Student: The target is acylphosphatase from Gammaproteobacteria, with this sequence: MLGRVTGKVQGVWFRRFVAQGAISSGVTGYARNLPDGSVEVALMGAPEQVREVQQRVEQGPPNSRVDTVSWEVGEREEIFDGFQVL

The starting minibinder is: SNELEKELKGLSKKEVKKIAEKTFDKMVESALKDVKKLLKEGEKLNENSFFNIMAMNLAGIDVDVFAKYGGLDMDEVFDKHWDIALAEFKKILQ

Modelled complex:
Amino acid sequence: MLGRVTGKVQGVWFRRFVAQGAISSGVTGYARNLPDGSVEVALMGAPEQVREVQQRVEQGPPNSRVDTVSWEVGEREEIFDGFQVL
Amino acid sequence: SNELEKELKGLSKKEVKKIAEKTFDKMVESALKDVKKLLKEGEKLNENSFFNIMAMNLAGIDVDVFAKYGGLDMDEVFDKHWDIALAEFKKILQ
Repeated sequence: MLGRVTGKVQGVWFRRFVAQGAISSGVTGYARNLPDGSVEVALMGAPEQVREVQQRVEQGPPNSRVDTVSWEVGEREEIFDGFQVL
Repeated sequence: SNELEKELKGLSKKEVKKIAEKTFDKMVESALKDVKKLLKEGEKLNENSFFNIMAMNLAGIDVDVFAKYGGLDMDEVFDKHWDIALAEFKKILQ
């Protein structure tokens, strides 16, 4: 699952907030700051666990403001070792 | 806030960074106090619980002002203080 997150989502510990939830649920992937101020999120794991992390992404940490989140099913099976903050 | 912005305006980036680090040190102390209180109340805490406690303590910090006047990557500041705080949290649990 690949997501694009807009809002006040960089410099507010957003990527780490997502990473902690992902690691806790056994979800692998990454959260990456993009040059336009958005965050790209890749989630790999069991459907129920991915859904839990998606909800965490949509909530965001206290200092953030999540304006939009778009999700796309990833067609490539990338293998991630844990969850990376990029 | 306007009050923090007034304090930081005109300071060097090095001076702003020192203030940011002190502010985050105090936040870590507050989070660890919250941990000790919750443990005394019988709560079971783990690393994810502690992360959430830290995140709530961060909510009152105007990170945008520090980033602006200090030229700081506040995610890096958070991660540094997280590593320190997590080590202290683990000592409390043992």

Tutor: Every structure and outcome here is a computational prediction, and none comes from an assay.

Student: What does E47D+M54F+L58A do to the binder?

Tutor: E47 grazes the target's Q20. M54 and L58 both rest against the target's W13, and L58 makes a backbone hydrogen bond to its N63. The predicted effect is large and positive, so this becomes the working design. D47 has no stable contact, F54 packs against W13, and A58 keeps only the backbone bond. The binder's A59 and I61 gain backbone bonds to N63, and A59 also meets the target's P62. Less bulk at 58 may let the backbone settle closer, but no single substitution can be credited.

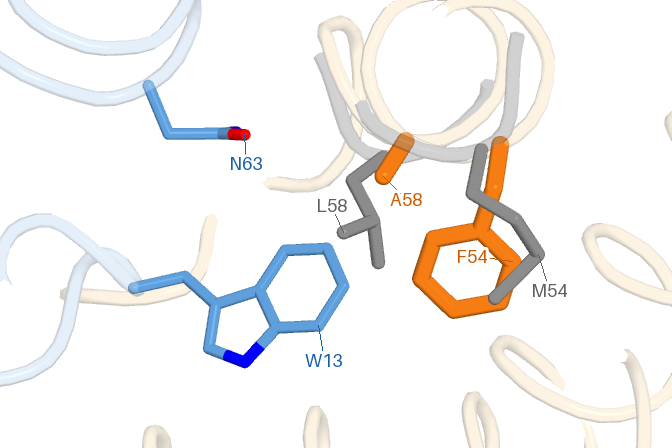
L58A and M54F beside the target's W13 and N63, with old side chains gray, new ones orange and target residues blue. In every panel, a dashed line is a polar contact in that particular model; only those that persist from model to model count as bonds in the text.

Student: F54 now lies against the target's W13. What about F54Q?

Tutor: It is expected to reduce affinity. Q54 finds no lasting partner, and the binder's D64 stops packing against the target's K8. A polar amide is probably a poor substitute for a hydrophobic ring beside tryptophan. F54 stays.

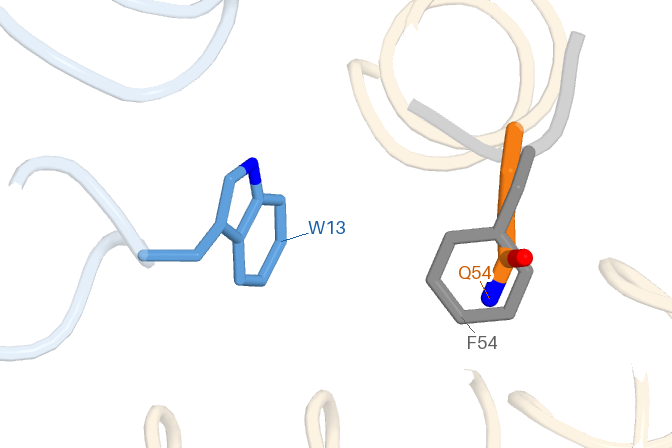
F54Q with the target's W13.

Student: The binder's F78 packs against the target's V12 and W13. How does F78W fare?

Tutor: The predicted effect is negative. W78 still meets W13, but trades V12 for the target's N63. The larger ring may not fit the space that phenylalanine occupies, and we keep F78.

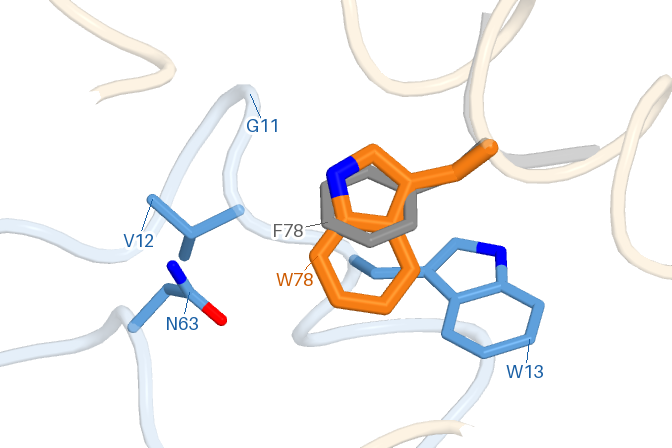
F78W with the target's G11, V12, W13 and N63.

Student: And D75N+F78L?

Tutor: Besides replacing F78, that alters the binder's D75, which hydrogen bonds to the target's backbone at G11, V12 and W13, packs against G11 and forms a salt bridge with R15. The pair is expected to reduce affinity greatly, and no reliable binding arrangement emerges. A carboxylate suits both backbone NH groups and arginine, so losing the charge is a plausible cause, though F78L may contribute.

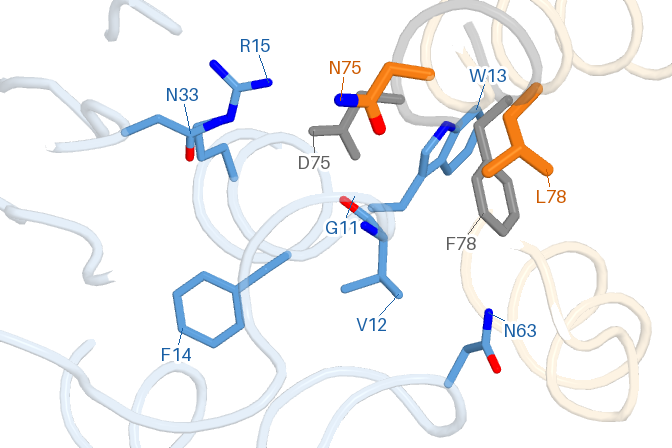
D75N and F78L with the target's G11 to R15, N33 and N63.

Student: The binder's M74 only brushes the target's G11. What happens with M74L?

Tutor: The predicted effect is strongly negative. L74 brushes G11 just as lightly, while the binder's D64 loses its packing against the target's K8. Those contacts hardly explain so large a drop. Branched leucine may fit less easily than flexible methionine next to D75.

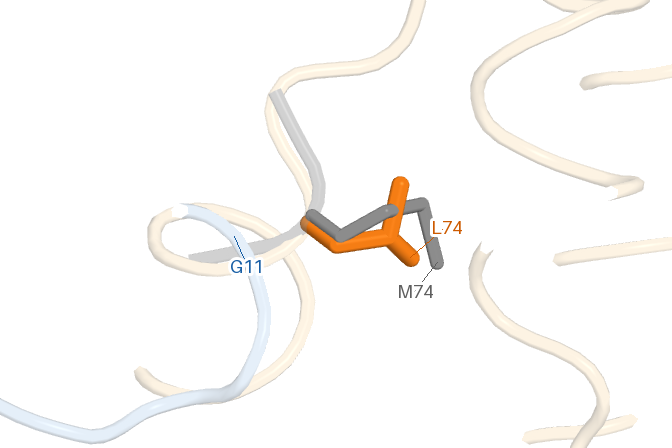
M74L with the target's G11.

Student: What about V63H+D75L?

Tutor: The binder's V63 packs against the target's N63, and D75 holds the target's G11 to W13 backbone and R15. A large reduction in affinity is expected, and the binder cannot be placed with confidence. Leucine can make neither the side-chain hydrogen bonds nor the salt bridge of aspartate, which could be explanation enough, although the histidine's share is unknown.

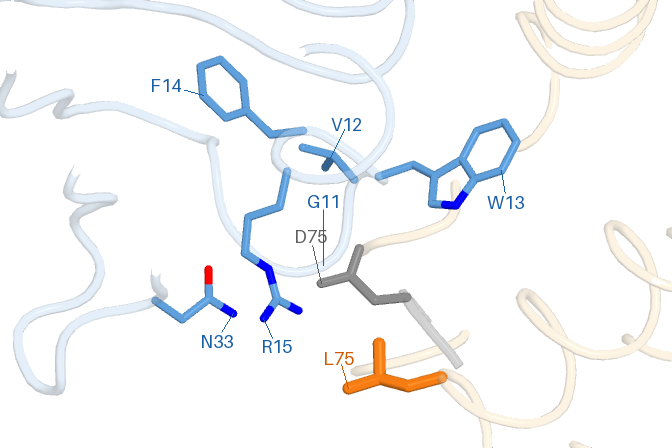
D75L laid onto the earlier design's pose, with the target's G11 to R15 and N33.

Student: The binder's A55 makes only glancing contact with the target's P62. What does A55L do?

Tutor: It is expected to enhance affinity, and it joins the working design. L55 packs against the target's W13, F17 and P62. Two aromatic rings and a proline offer a hydrophobic surface, and leucine seems to fill space there that alanine leaves empty.

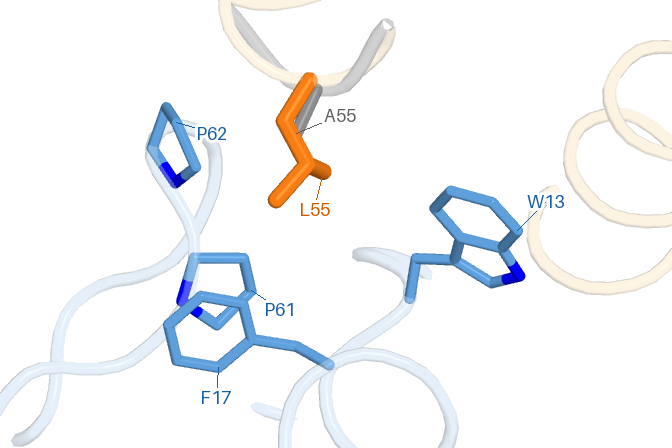
A55L with the target's W13, F17, P61 and P62.

Student: A58 has a backbone bond to the target's N63. What if A58L restores the starting residue?

Tutor: Here the predicted effect is large and negative. L58 retains its own backbone bond, but the binder's A59 and I61 lose theirs to N63, and D64 no longer packs against the target's K8. With these neighbours, leucine may crowd the interface and displace the adjoining backbone. A58 remains.

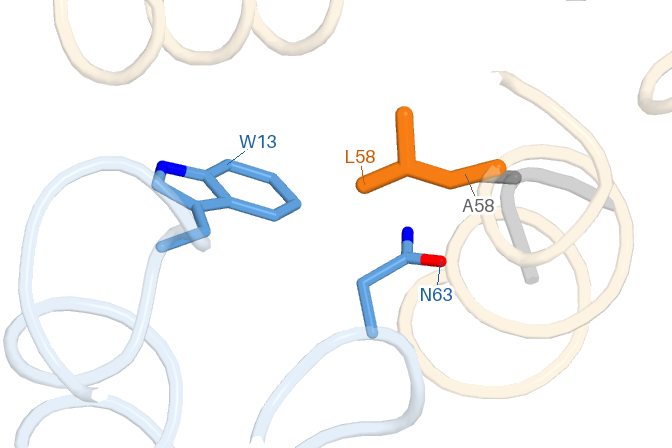
A58L with the target's W13 and N63.

Student: How does V63F+D64Q compare?

Tutor: In the working design, V63 lightly touches the target's G11, V12 and N63, while D64 packs against its K8 and forms a salt bridge with it. This candidate is expected to reduce affinity sharply. F63 packs against N63 and Q64 against K8, but the salt bridge is gone. The binder's F51 also loses the target's R16, and D75 loses its hold on G11. The missing charge, the added bulk or both could be responsible.

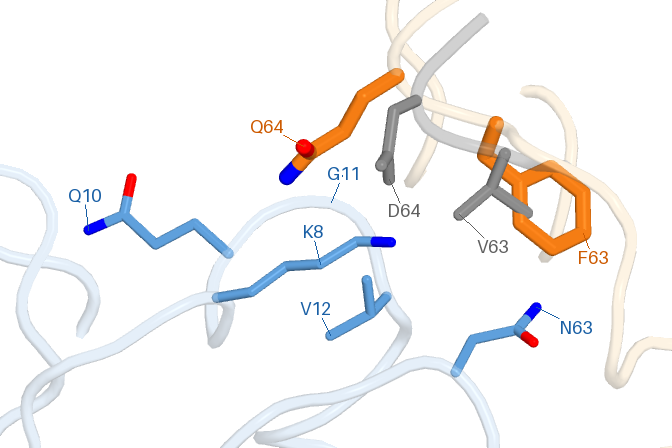
V63F and D64Q with the target's K8, Q10, G11, V12 and N63.

Student: What is the prediction for N48Y+I61Y+M74K?

Tutor: The binder's N48 hydrogen bonds to the target's S24, I61 makes a backbone bond to its N63, and M74 skims its G11. The predicted effect is strongly negative, with no dependable model of the complex. Two bulky rings and a positive charge near D75 offer several possible causes, which this candidate cannot separate.

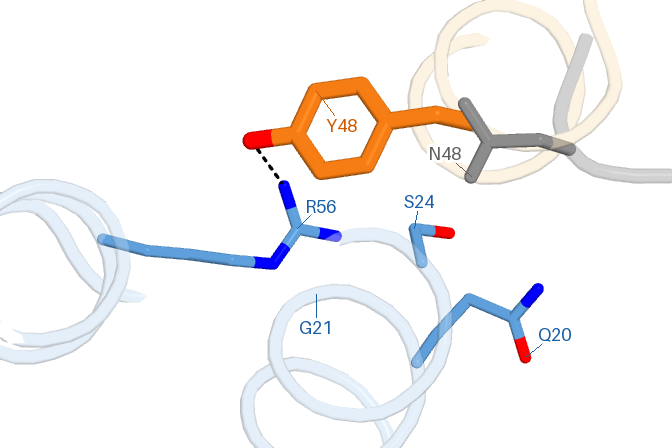
N48Y with the target's Q20, G21, S24 and R56.

Student: And N48D+F51Y+D75E?

Tutor: N48 bonds to the target's S24, and F51 nestles among its W13, R16, F17 and Q20. D75 now bonds to the target's backbone at G11 and W13 and pairs with R15. Together the substitutions are expected to reduce affinity greatly, and the binder's placement becomes uncertain. Glutamate keeps the charge but may be too long for this backbone site. The new charge at 48 or the hydroxyl at 51 could also be at fault.

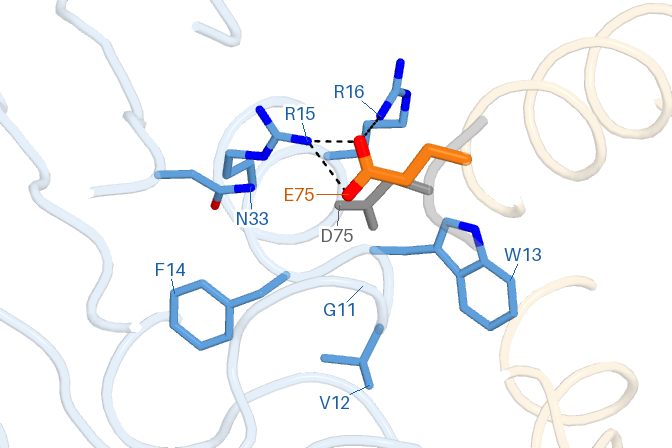
D75E with the target's G11 to R16 and N33.

Student: What about D75H alone, at that same contact with the target's backbone and R15?

Tutor: Its predicted effect is large and negative, again without a trustworthy arrangement. This time position 75 is isolated, so replacing the aspartate can be enough to disrupt the modelled complex. Histidine is bulkier and lacks the negative charge. All the variants at this position fit the idea that the site needs a short carboxylate.

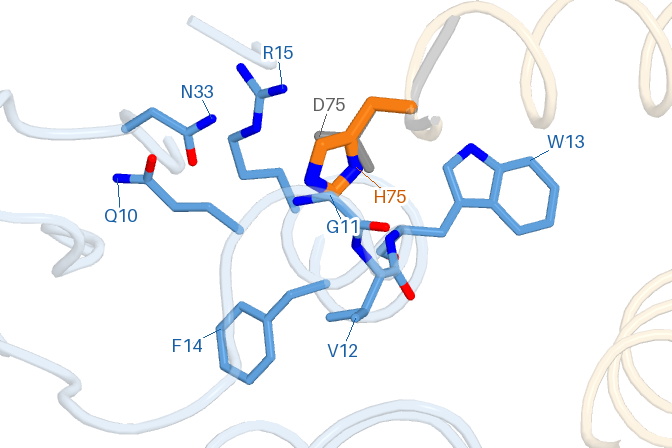
D75H laid onto the earlier design's pose, with the target's Q10 to R15 and N33.

Student: How does F51R+L55E+F78D fare?

Tutor: All three original residues pack against the target's W13. F51 also reaches its R16, F17 and Q20, L55 its F17 and P62, and F78 its V12. A steep reduction in affinity is expected, and no convincing complex forms in the prediction. Burying charges against a largely hydrophobic patch probably costs too much, since they must shed water to get there. The individual contributions are unknown.

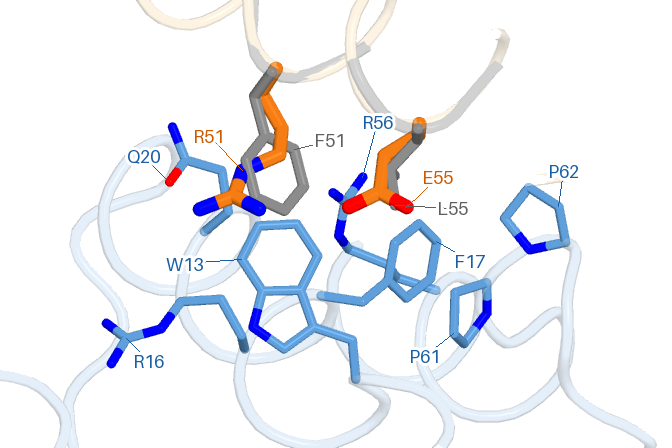
F51R and L55E laid onto the earlier design's pose, with the target's W13, R16, F17, Q20, R56, P61 and P62.

Student: The binder's M56 rests against the target's P62. What does M56I change?

Tutor: The predicted effect is about neutral, and the working design keeps M56. I56 has no persistent contact with the target, which suggests the methionine's contact adds little, perhaps because L55 already covers P62.

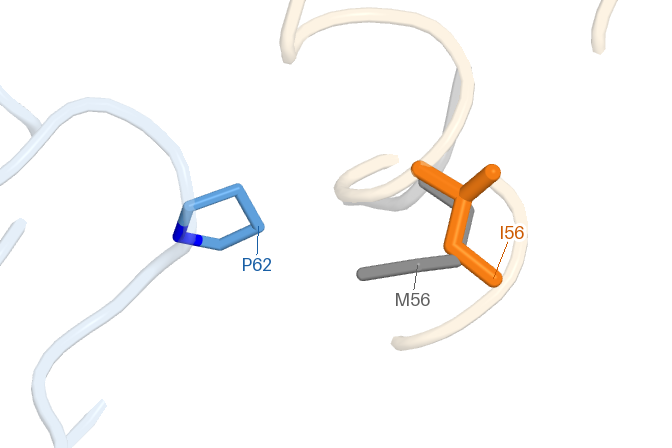
M56I with the target's P62.

Student: And V63T, where the binder's valine grazes the target's G11, V12 and N63?

Tutor: Affinity is expected to stay much the same, so V63 is retained. T63 grazes the same residues and the target's K8 too. Threonine has nearly the shape of valine, and such light contact apparently tolerates a hydroxyl.

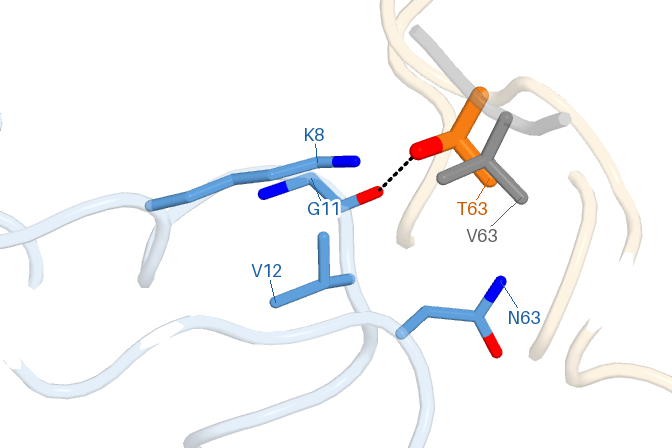
V63T with the target's K8, G11, V12 and N63.

Student: What happens with N48L+L55Y?

Tutor: N48 has its hydrogen bond to the target's S24, and L55 sits against its W13, F17 and P62. The predicted effect is strongly negative. L48 merely packs against S24. Y55 bonds to the target's V12 backbone and meets W13, P61 and P62, but leaves F17, and the binder's A59 loses its bond to the target's N63. Tyrosine may be too long here despite its new hydrogen bond, though N48L could share the blame.

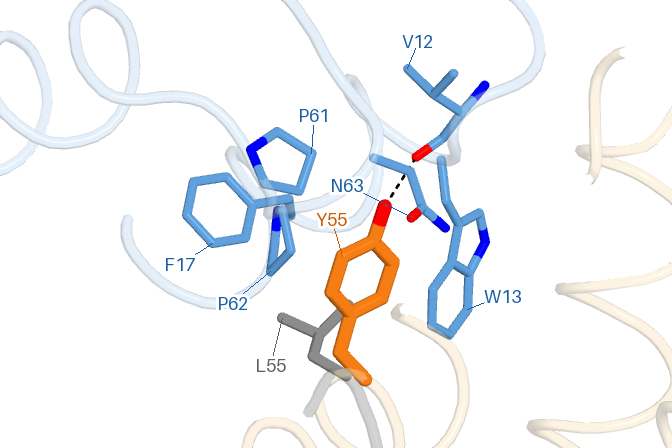
L55Y with the target's V12, W13, F17, P61, P62 and N63.

Student: What about E3K+F78I?

Tutor: The binder's E3 has no regular contact with the target, while F78 lies against the target's V12 and W13. The pair is expected to reduce affinity. K3 makes no steady contact either, and I78 keeps only W13. The binder's F51 loses the target's R16, and A59 its bond to N63. The smaller isoleucine may leave a gap in this setting, but an indirect effect of E3K cannot be excluded.

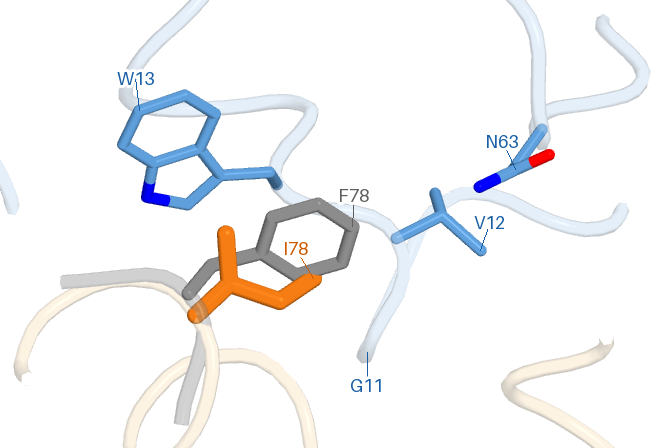
F78I with the target's G11, V12, W13 and N63.

Student: L55 packs against the target's W13, F17 and P62. How does L55G compare?

Tutor: The predicted effect is negative. G55 leaves only a faint contact with P62, and glycine also tends to destabilize helices. Together with A55L, this suggests that leucine's hydrophobic bulk is useful here, and it stays.

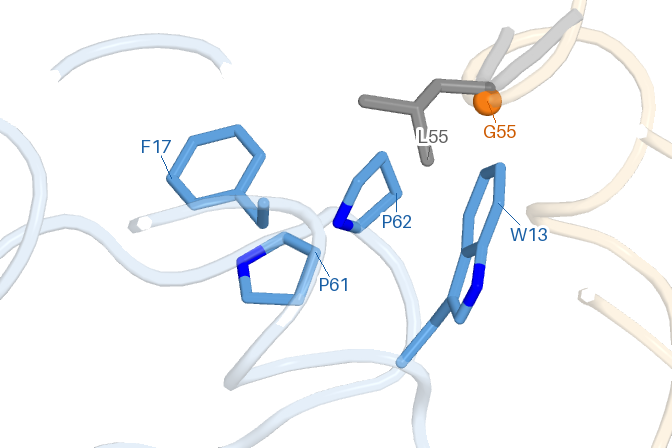
L55G with the target's W13, F17, P61 and P62.

Student: And A58L+F78I?

Tutor: A58 has its backbone bond to the target's N63, and F78 packs against its V12 and W13. This combination is expected to enhance affinity and becomes the working design. L58 lightly touches W13 and N63, and I78 packs against W13. The binder's N48 loses its bond to the target's S24, and A59 its bond to N63, so the contacts don't explain the gain. Yet A58L alone was unfavorable in the predictions, as was F78I alongside E3K. Both positions border W13, so a smaller residue at 78 may make room for a larger one at 58.

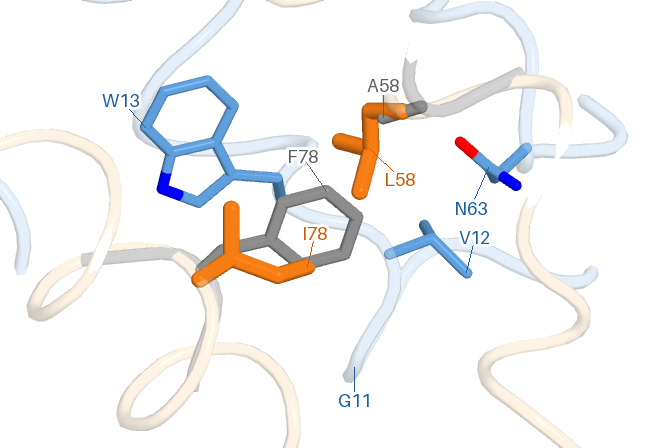
A58L and F78I with the target's G11, V12, W13 and N63.

Student: Which design is best overall?

Tutor: That one, with this sequence: SNELEKELKGLSKKEVKKIAEKTFDKMVESALKDVKKLLKEGEKLNDNSFFNIFLMNLAGIDVDVFAKYGGLDMDEVIDKHWDIALAEFKKILQ

It differs from the start by E47D+M54F+A55L+F78I, with leucine back at 58. Its interface is modelled with confidence, and its predicted affinity is far better than the starting design's.

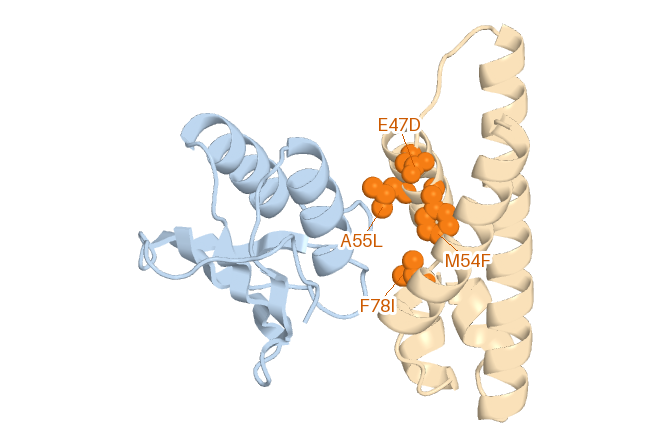
The whole final complex, with the target pale blue, the binder pale orange and side chains that differ from the start as orange spheres.

Student: So what does this target want from a binder?

Tutor: The predictions favor a hydrophobic cradle for the target's W13, made here by the binder's F51, F54, L55, I78 and W82. An aromatic ring suits 54, and leucine at 55 also reaches the target's F17. Positions 58 and 78 seem best chosen together, with alanine accompanying phenylalanine or, better, leucine accompanying isoleucine.

They also favor a short carboxylate at the binder's 75, where aspartate grips the target's G11 to W13 backbone and R15, with methionine beside it at 74. The binder's D64 and D79 pair with the target's K8 and R16, and the backbone of I61 bonds to the target's N63, though none of these is tested alone.

Isoleucine at the binder's 56 and threonine at its 63 appear tolerated. The predictions argue against replacing D75, putting polar or charged side chains in the cradle, shrinking 55, or adding bulk around the target's W13 without making room for it.